Researcher: An aspartate on a strand near the target's N-terminus presents its negative charge to a nanobody. The target is the ATP synthase epsilon chain from the Patescibacteria group.

Target sequence: MSNKLSLDVISQEQQLLSQEVDMVLVPSMTGQIGILPGHISLFASLEAGELILTSGTRNEVFAITGGFLDVNQNQVTVLADSAIRAEDIDINKVEEAKKRAQEAMKDKSSEKDFKLAEADLRKAILELKVAKRRRHSTLAF

Starting nanobody: QVQLQESGGGLVQAGGSLRLSCAVSGITFSESSMYWYRQAPGKQRELVAIILRLGITSYADSAKGRFTISRDNTKNTVYLQMDNLKPEDTAVYYCNARYEGQHYWGQGTQVTVSS

The two are predicted to dock like this:
Amino acid sequence: MSNKLSLDVISQEQQLLSQEVDMVLVPSMTGQIGILPGHISLFASLEAGELILTSGTRNEVFAITGGFLDVNQNQVTVLADSAIRAEDIDINKVEEAKKRAQEAMKDKSSEKDFKLAEADLRKAILELKVAKRRRHSTLAF
Amino acid sequence: QVQLQESGGGLVQAGGSLRLSCAVSGITFSESSMYWYRQAPGKQRELVAIILRLGITSYADSAKGRFTISRDNTKNTVYLQMDNLKPEDTAVYYCNARYEGQHYWGQGTQVTVSS
């Protein structure tokens, strides 16, 4: 029996990562769920938040906007609606996206358009929070 | 011995349709996740579609609305229905099974879309 998880992280746009890890933390409706080797089979919906994986002494952090988790026999798949590595977040571009979403919410053309803009705003806020956390952790060392 | 055999490729005119099949042996297929990848000449291999063991699907942006992945666990087969094909869909298409933490690859099938 392996002491590792086999993790794939896939967004709707591409496969972001395929590697063995020690642990995966995922965002669910009830908070973060930790997956370790030997975990029982699990399928769950994911909320917007941080996906954290640990390999040795290293952590990698992704901002995800939702999706699905599938766990079976140490095989873990995260299908994210949208995902980005914390280190790849361009803060300036995300701040511009936040402003565009805020402006779009002032346009009351339809309820669907408002909800799309609200989702874009939540995504931008999450990405900024994740980027700031990564930067703070790096500078604190 | 794990084997993946793609079929259904060929030459088709733009706007046409093809259905790819991938027959899988040597694993417990119902426990696998199945992937379709493609690789055009001079380009990196890219993910097209995925179907998890419980049937949840996801698609690359280039495939959404035109391609449909499906699986038949009684035939140990995954399918890719490709509609409204474009010349940029020309590539070798590869089936991939993820089972017990390992990825297994087929030999690929050529899809050529003429304008």
């Amino acid at each position: 029996m392996s002491n590792k998880l086999s993790l794939d992280v896939i967004s709707q746009e591409q496969q972001l990562l395929s590697q063995e890890v020690d642990m995966v933390l995922v965002p669910s409706m009830t908070g973060q769920i930790g997956i370790l080797p030997g975990h029982i089979s699990l399928f769950a919906s994911l909320e917007a938040g941080e996906l954290i994986l640990t390999s040795g002494t290293r952590n990698e952090v992704f901002a995800i906007t939702g999706g699905f988790l599938d766990v079976n026999q140490n095989q873990v798949t995260v299908l994210a609606d949208s995902a980005i590595r914390a280190e790849d977040i361009d803060i300036n571009k995300v701040e511009e996206a936040k402003k565009r979403a805020q402006e779009a919410m002032k346009d009351k053309s339809s309820e669907k358009d408002f909800k799309l803009a609200e989702a874009d705003l939540r995504k931008a806020i999450l990405e900024l929070k994740v980027a700031k956390r990564r930067r703070h952790s790096t500078l604190a060392f | 011995q794990v084997q993946l055999q793609e079929s259904g490729g060929g030459l088709v005119q733009a706007g046409g349709s093809l259905r790819l099949s991938c027959a899988v042996s040597g694993i417990t297929f119902s426990e696998s996740s199945m992937y379709w990848y493609r690789q055009a000449p001079g380009k990196q291999r890219e993910l097209v579609a995925i179907i998890l063991r419980l049937g949840i699907t996801s698609y690359a942006d280039s495939a959404k609305g035109r391609f449909t992945i499906s699986r038949d666990n009684t035939k140990n087969t995954v399918y890719l229905q490709m509609d409204n094909l474009k010349p940029e869909d020309t590539a070798v298409y590869y089936c991939n099974a993820r089972y017990e933490g390992q990825h297994y690859w087929g030999q690929g099938t050529q899809v050529t879309v003429s304008s």

Numbering is sequential along each chain, not by an antibody scheme. How do the two meet?

Modeller: Every structure and binding outcome here is predicted, and none is measured. The nanobody lies mostly against strands. Its CDR1 and CDR3 reach that aspartate, target D8, while CDR2 covers target F43, F68, D70 and L79. Each mutant is built from the best binder so far, the incumbent, and compared with it.

Researcher: Binder I56 in CDR2 rests on target F43 and F68. Binder R98 in CDR3 forms a salt bridge with target D8, lies against Q75 and hydrogen-bonds to S6, V76 and T77. How would binding shift with I56→V + R98→L?

Modeller: It would likely weaken, and no reliable bound arrangement emerges. Leucine cannot replace arginine's charge or side-chain hydrogen bonds, a plausible cause, though this mutant cannot separate the two changes.

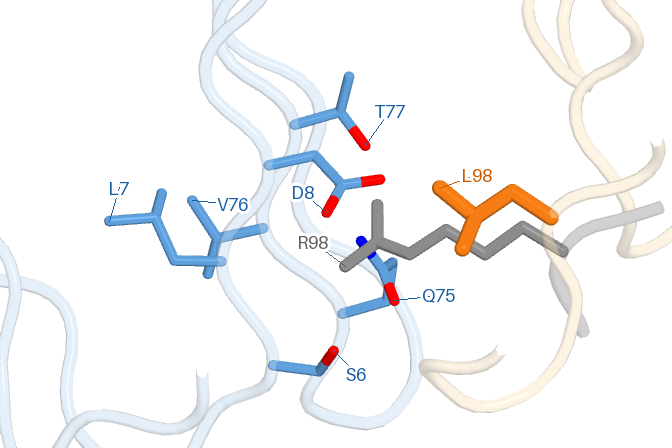
Binder R98→L near target S6, D8 and T77, with the old side chain gray, the new one orange and target residues blue. Only one of the repeated predictions is pictured each time, with dashes for its possible hydrogen bonds; the text follows the consensus of the predictions, so the two can differ.

Researcher: Binder L52 in CDR2 sits against target T77 and L79. Can you tell me how binding shifts, if at all, with L52→D?

Modeller: It is predicted to shift downward, leaving the binder's placement uncertain. Burying a carboxylate by a hydrophobic patch is probably costly, especially with target D70 nearby.

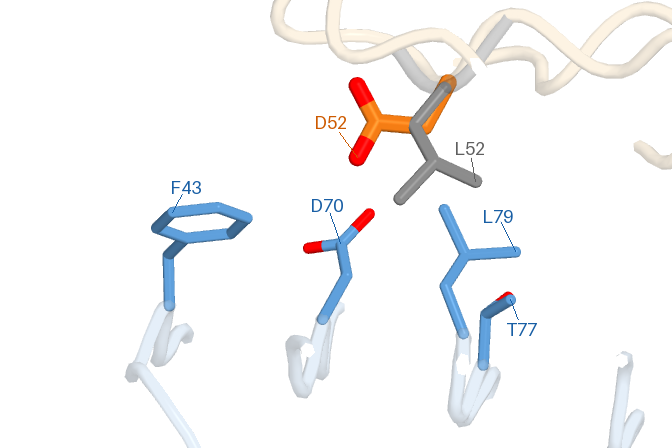
Binder L52→D, laid onto the incumbent's pose, near target F43, D70, T77 and L79.

Researcher: Binder Y35 in CDR1 hydrogen-bonds to target D8 and leans on I10, while binder Y99 in CDR3 only grazes target Q75. Would you expect Y35→F + Y99→W to destabilise the complex?

Modeller: No, predicted stability stays about the same. F35 keeps the contact with target I10 but loses the hydrogen bond. W99 still only grazes target Q75, and binder R98 no longer lies against that residue. The Y35 hydroxyl seems dispensable, but a tie leaves the incumbent in place.

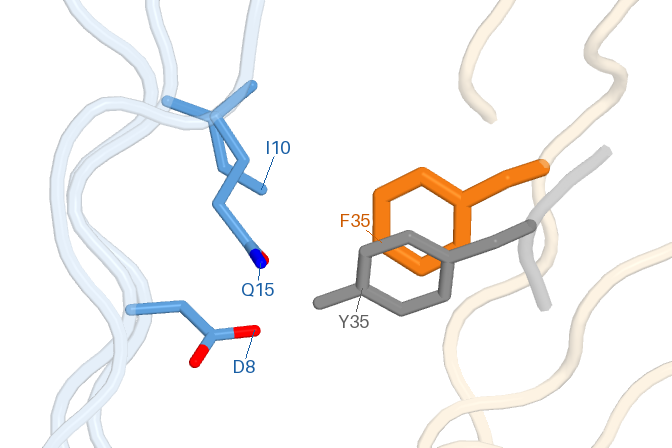
Binder Y35→F beside target D8, I10 and Q15.

Researcher: In CDR2, binder R53 forms a salt bridge with target D70, contacts N72 and hydrogen-bonds to the V71 backbone. Binder Y59 just brushes target Q12. Choose one label for R53→Y + Y59→Q: beneficial, detrimental or neutral.

Modeller: Detrimental, in the prediction, with no dependable docking. Losing the charge pair with target D70 is the likelier explanation, although neither change is tested alone.

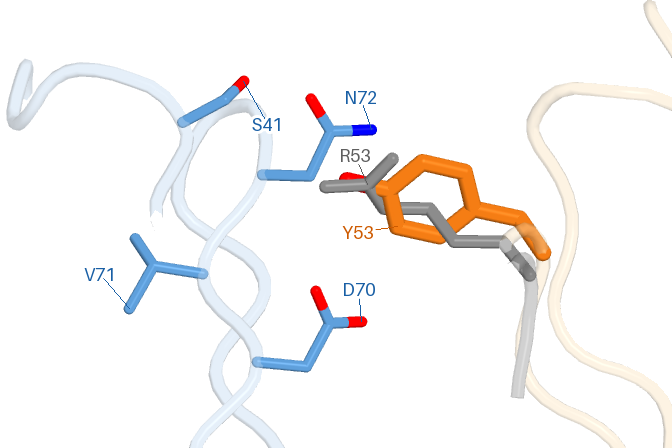
Binder R53→Y beside target S41, D70, V71 and N72.

Researcher: Binder E31 in CDR1 hydrogen-bonds to target N72, and binder L52 meets target T77 and L79. Does E31→R + L52→I make this a better binder?

Modeller: No, it is predicted to be much the same. R31 loses that bond and only skims target Q73, while I52 settles against target F43, D70 and L79. Binder D61 gains a backbone hydrogen bond with target Q12, and binder S58 leaves target L79. Isoleucine probably preserves the hydrophobic fit at 52.

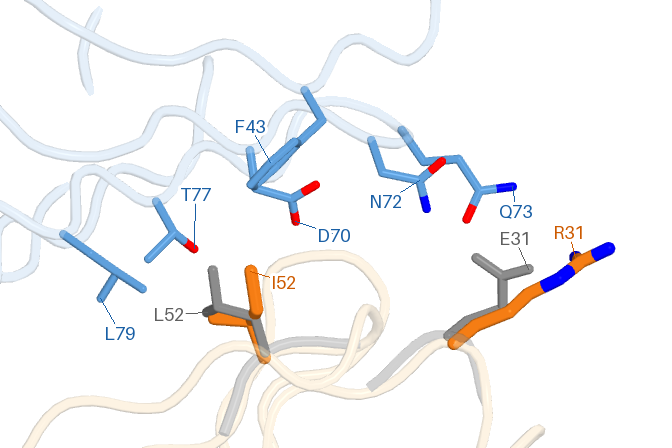
Binder E31→R + L52→I among target F43, D70, N72, Q73 and L79.

Researcher: How would binding shift with E31→Q, which removes the charge from the binder residue bonded to target N72?

Modeller: It is not expected to shift. Q31 keeps the hydrogen bond through its amide. Since the arginine mutant also ties, neither the charge nor the bond looks essential.

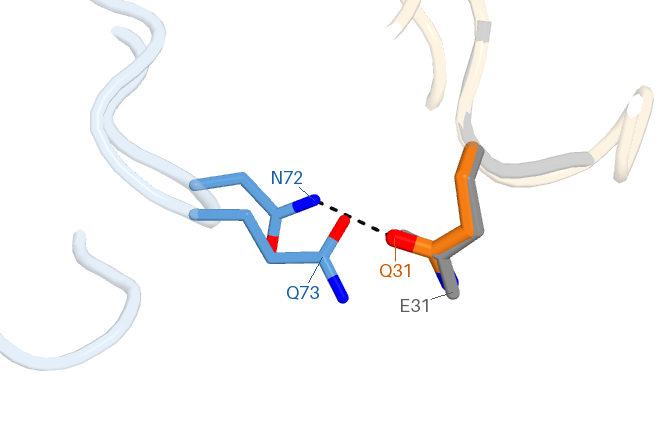
Binder E31→Q next to target N72 and Q73.

Researcher: Back at the binder leucine on target T77 and L79, how does binding shift, if at all, with L52→P?

Modeller: Predicted binding shifts downward, and no trustworthy complex forms. Proline has less reach than leucine and restricts the backbone, so it may spoil both the packing and the shape of CDR2.

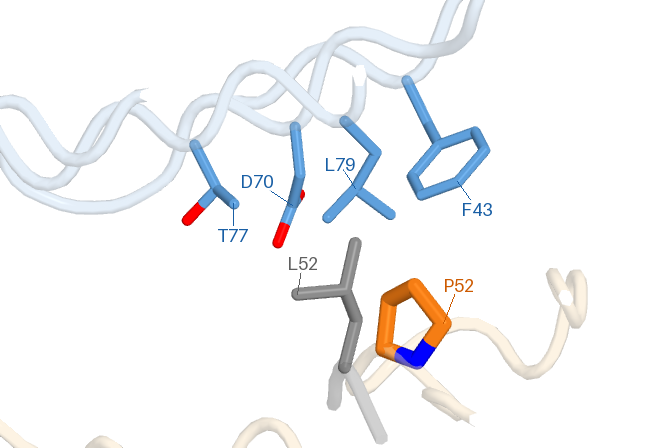
Binder L52→P near target F43, D70, T77 and L79.

Researcher: Binder R98 has its polar network around target D8, and binder Y99 has only a faint contact with target Q75. Would you expect R98→M + Y99→H to destabilise the complex?

Modeller: Yes, the modelled complex is likely destabilised, and its geometry is too uncertain to read contacts from. Methionine is long and flexible but lacks arginine's charged, hydrogen-bonding tip. That may explain the loss, though H99 could contribute.

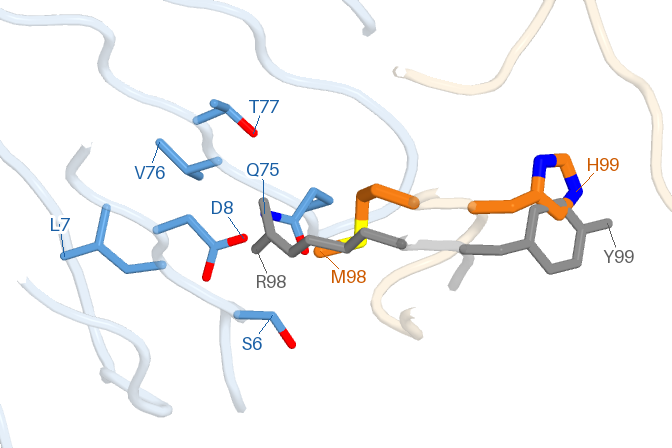
Binder R98→M + Y99→H near target S6, D8, Q75 and T77.

Researcher: Y35→M replaces the binder ring that touches target I10 and offers a hydroxyl to D8. Is it beneficial, detrimental or neutral?

Modeller: Neutral, as computed. M35 makes no bond to target D8 and hardly reaches I10. Taken with the phenylalanine mutant, this suggests that the ring matters little too.

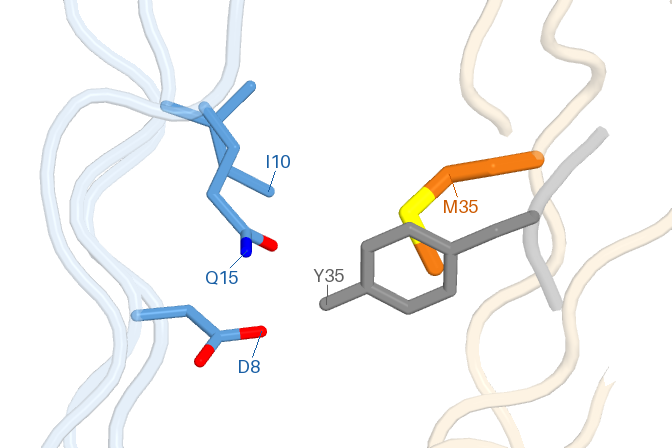
Binder Y35→M beside target D8, I10 and Q15.

Researcher: R98→Q alone puts a neutral polar side chain where the binder engages target S6, D8, Q75, V76 and T77. Does it make a better binder?

Modeller: No, a worse one by prediction, without a credible bound position. This isolates position 98. Glutamine can hydrogen-bond but is shorter and uncharged, so arginine's reach and charge probably matter, which also fits the leucine and methionine mutants.

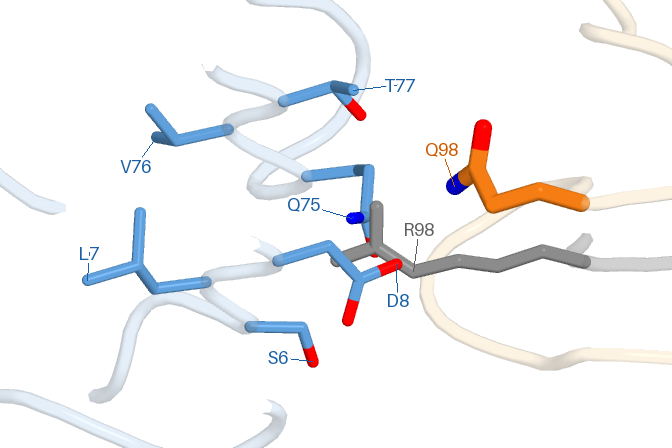
Binder R98→Q near target S6, D8, V76 and T77.

Researcher: How would binding shift if the binder took on L52→H, at its contact with target T77 and L79?

Modeller: It is expected to weaken, and the docking is unresolved. A flat, polar ring probably fits this patch poorly. Of the replacements at 52, only isoleucine holds level, which points to a need for a branched aliphatic side chain.

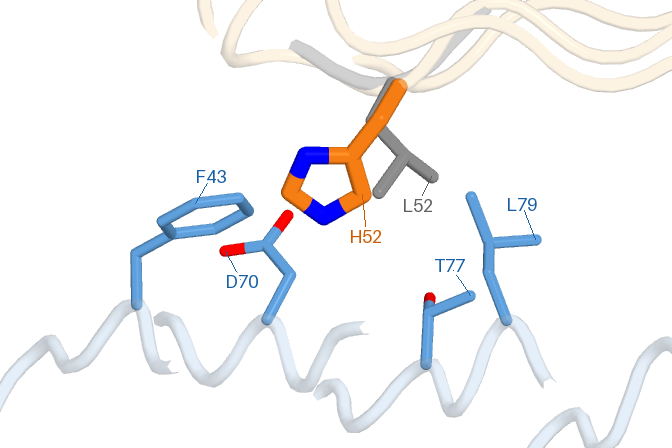
Binder L52→H, laid onto the incumbent's pose, near target F43, D70, T77 and L79.

Researcher: Binder S58 in CDR2 touches target L79. Can you tell me whether binding shifts with S58→R?

Modeller: Predicted binding doesn't shift appreciably. R58 keeps target L79, reaches Q12 and forms a salt bridge with D81. The added contacts bring no evident gain, perhaps because ordering and desolvating the arginine offsets them. The starting design remains the incumbent.

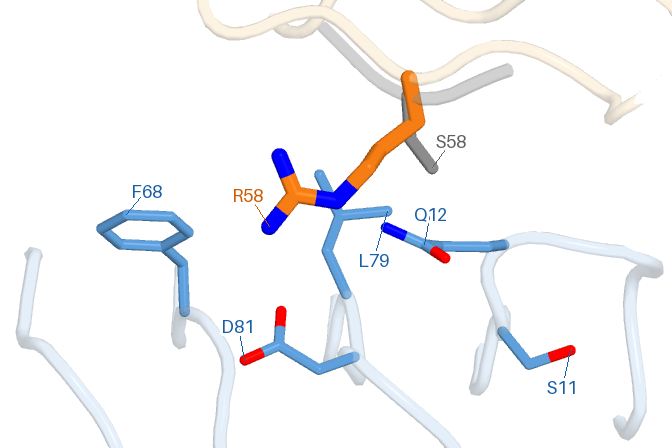
Binder S58→R near target Q12, L79 and D81.

Researcher: Binder E100 in CDR3 hydrogen-bonds through its backbone to target Q75. Would you expect E100→S to destabilise the complex?

Modeller: No, computed stability stays about the same. S100 makes the same backbone bond, which presumably has no need of the glutamate side chain.

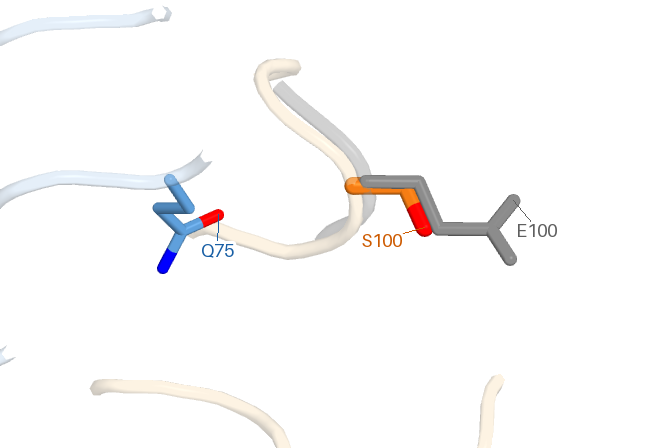
Binder E100→S beside target Q75.

Researcher: Along from that backbone bond at binder E100, H103 in CDR3 hydrogen-bonds to target D8. Which label fits E100→R + H103→R: beneficial, detrimental or neutral?

Modeller: Beneficial, by a large predicted margin, and this mutant becomes the incumbent. R100 lies against target Q73, while R103 forms a salt bridge with target D8 and a hydrogen bond with S18. More positive charge around that aspartate plausibly helps, but neither change can take the credit alone. The serine mutant suggests that simply removing the acid at 100 is insufficient.

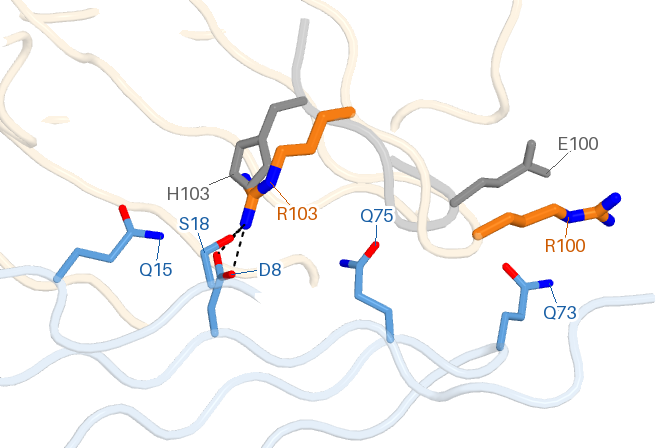
Binder E100→R + H103→R among target D8, S18, Q73 and Q75.

Researcher: In this incumbent, binder I56 rests on target F43 alone. Does I56→T make it a better binder?

Modeller: Yes, it is predicted to, and the change is kept. T56 contacts both target F43 and F68. Threonine is branched like isoleucine but smaller, and may sit more easily against the two rings. No hydrogen bond to the target appears that would explain the gain.

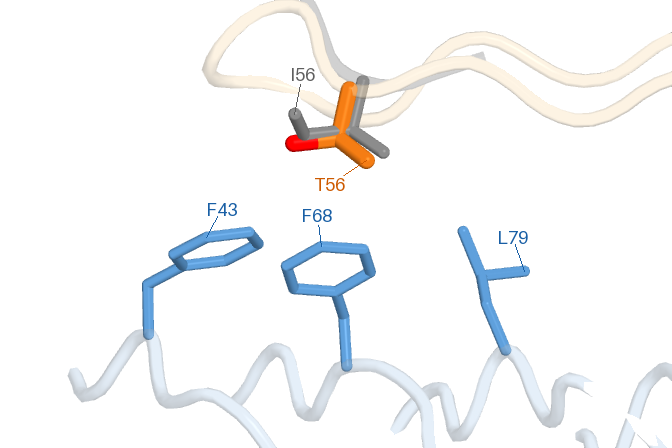
Binder I56→T near target F43, F68 and L79.

Researcher: Which design is best overall?

Modeller: The one carrying I56→T + E100→R + H103→R. Its predicted binding is far better than the start's, although confidence in the interface is only moderate.

Final sequence: QVQLQESGGGLVQAGGSLRLSCAVSGITFSESSMYWYRQAPGKQRELVAIILRLGTTSYADSAKGRFTISRDNTKNTVYLQMDNLKPEDTAVYYCNARYRGQRYWGQGTQVTVSS

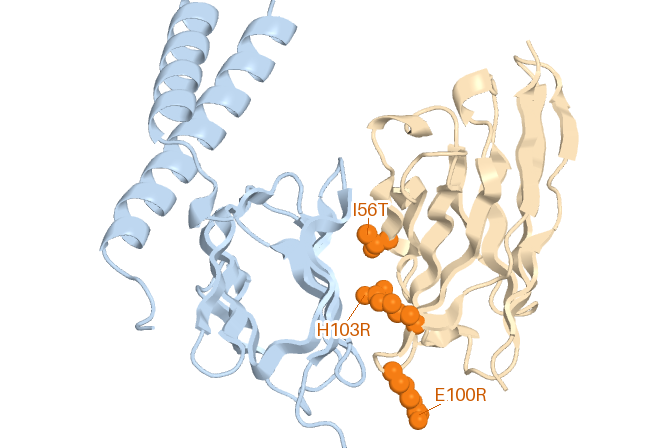
The whole final complex, with the target pale blue, the binder pale orange and the side chains that differ from the start as orange spheres.

Researcher: What does this target want from a binder?

Modeller: The predictions favor long, positive side chains around target D8. Binder R98 has the clearest support, and R103 joins it in a gain shared with R100, which meets target Q73. In CDR2, they favor leucine or isoleucine at 52 against target L79, threonine at 56 against target F43 and F68, and probably arginine at 53 opposite target D70.

Binder positions 31, 35 and 58 tolerate the replacements tried, so a contact gained or lost there need not alter predicted binding. The changes to avoid are uncharged replacements for binder R98, aspartate, histidine or proline at 52 and, less certainly, giving up the arginine at 53.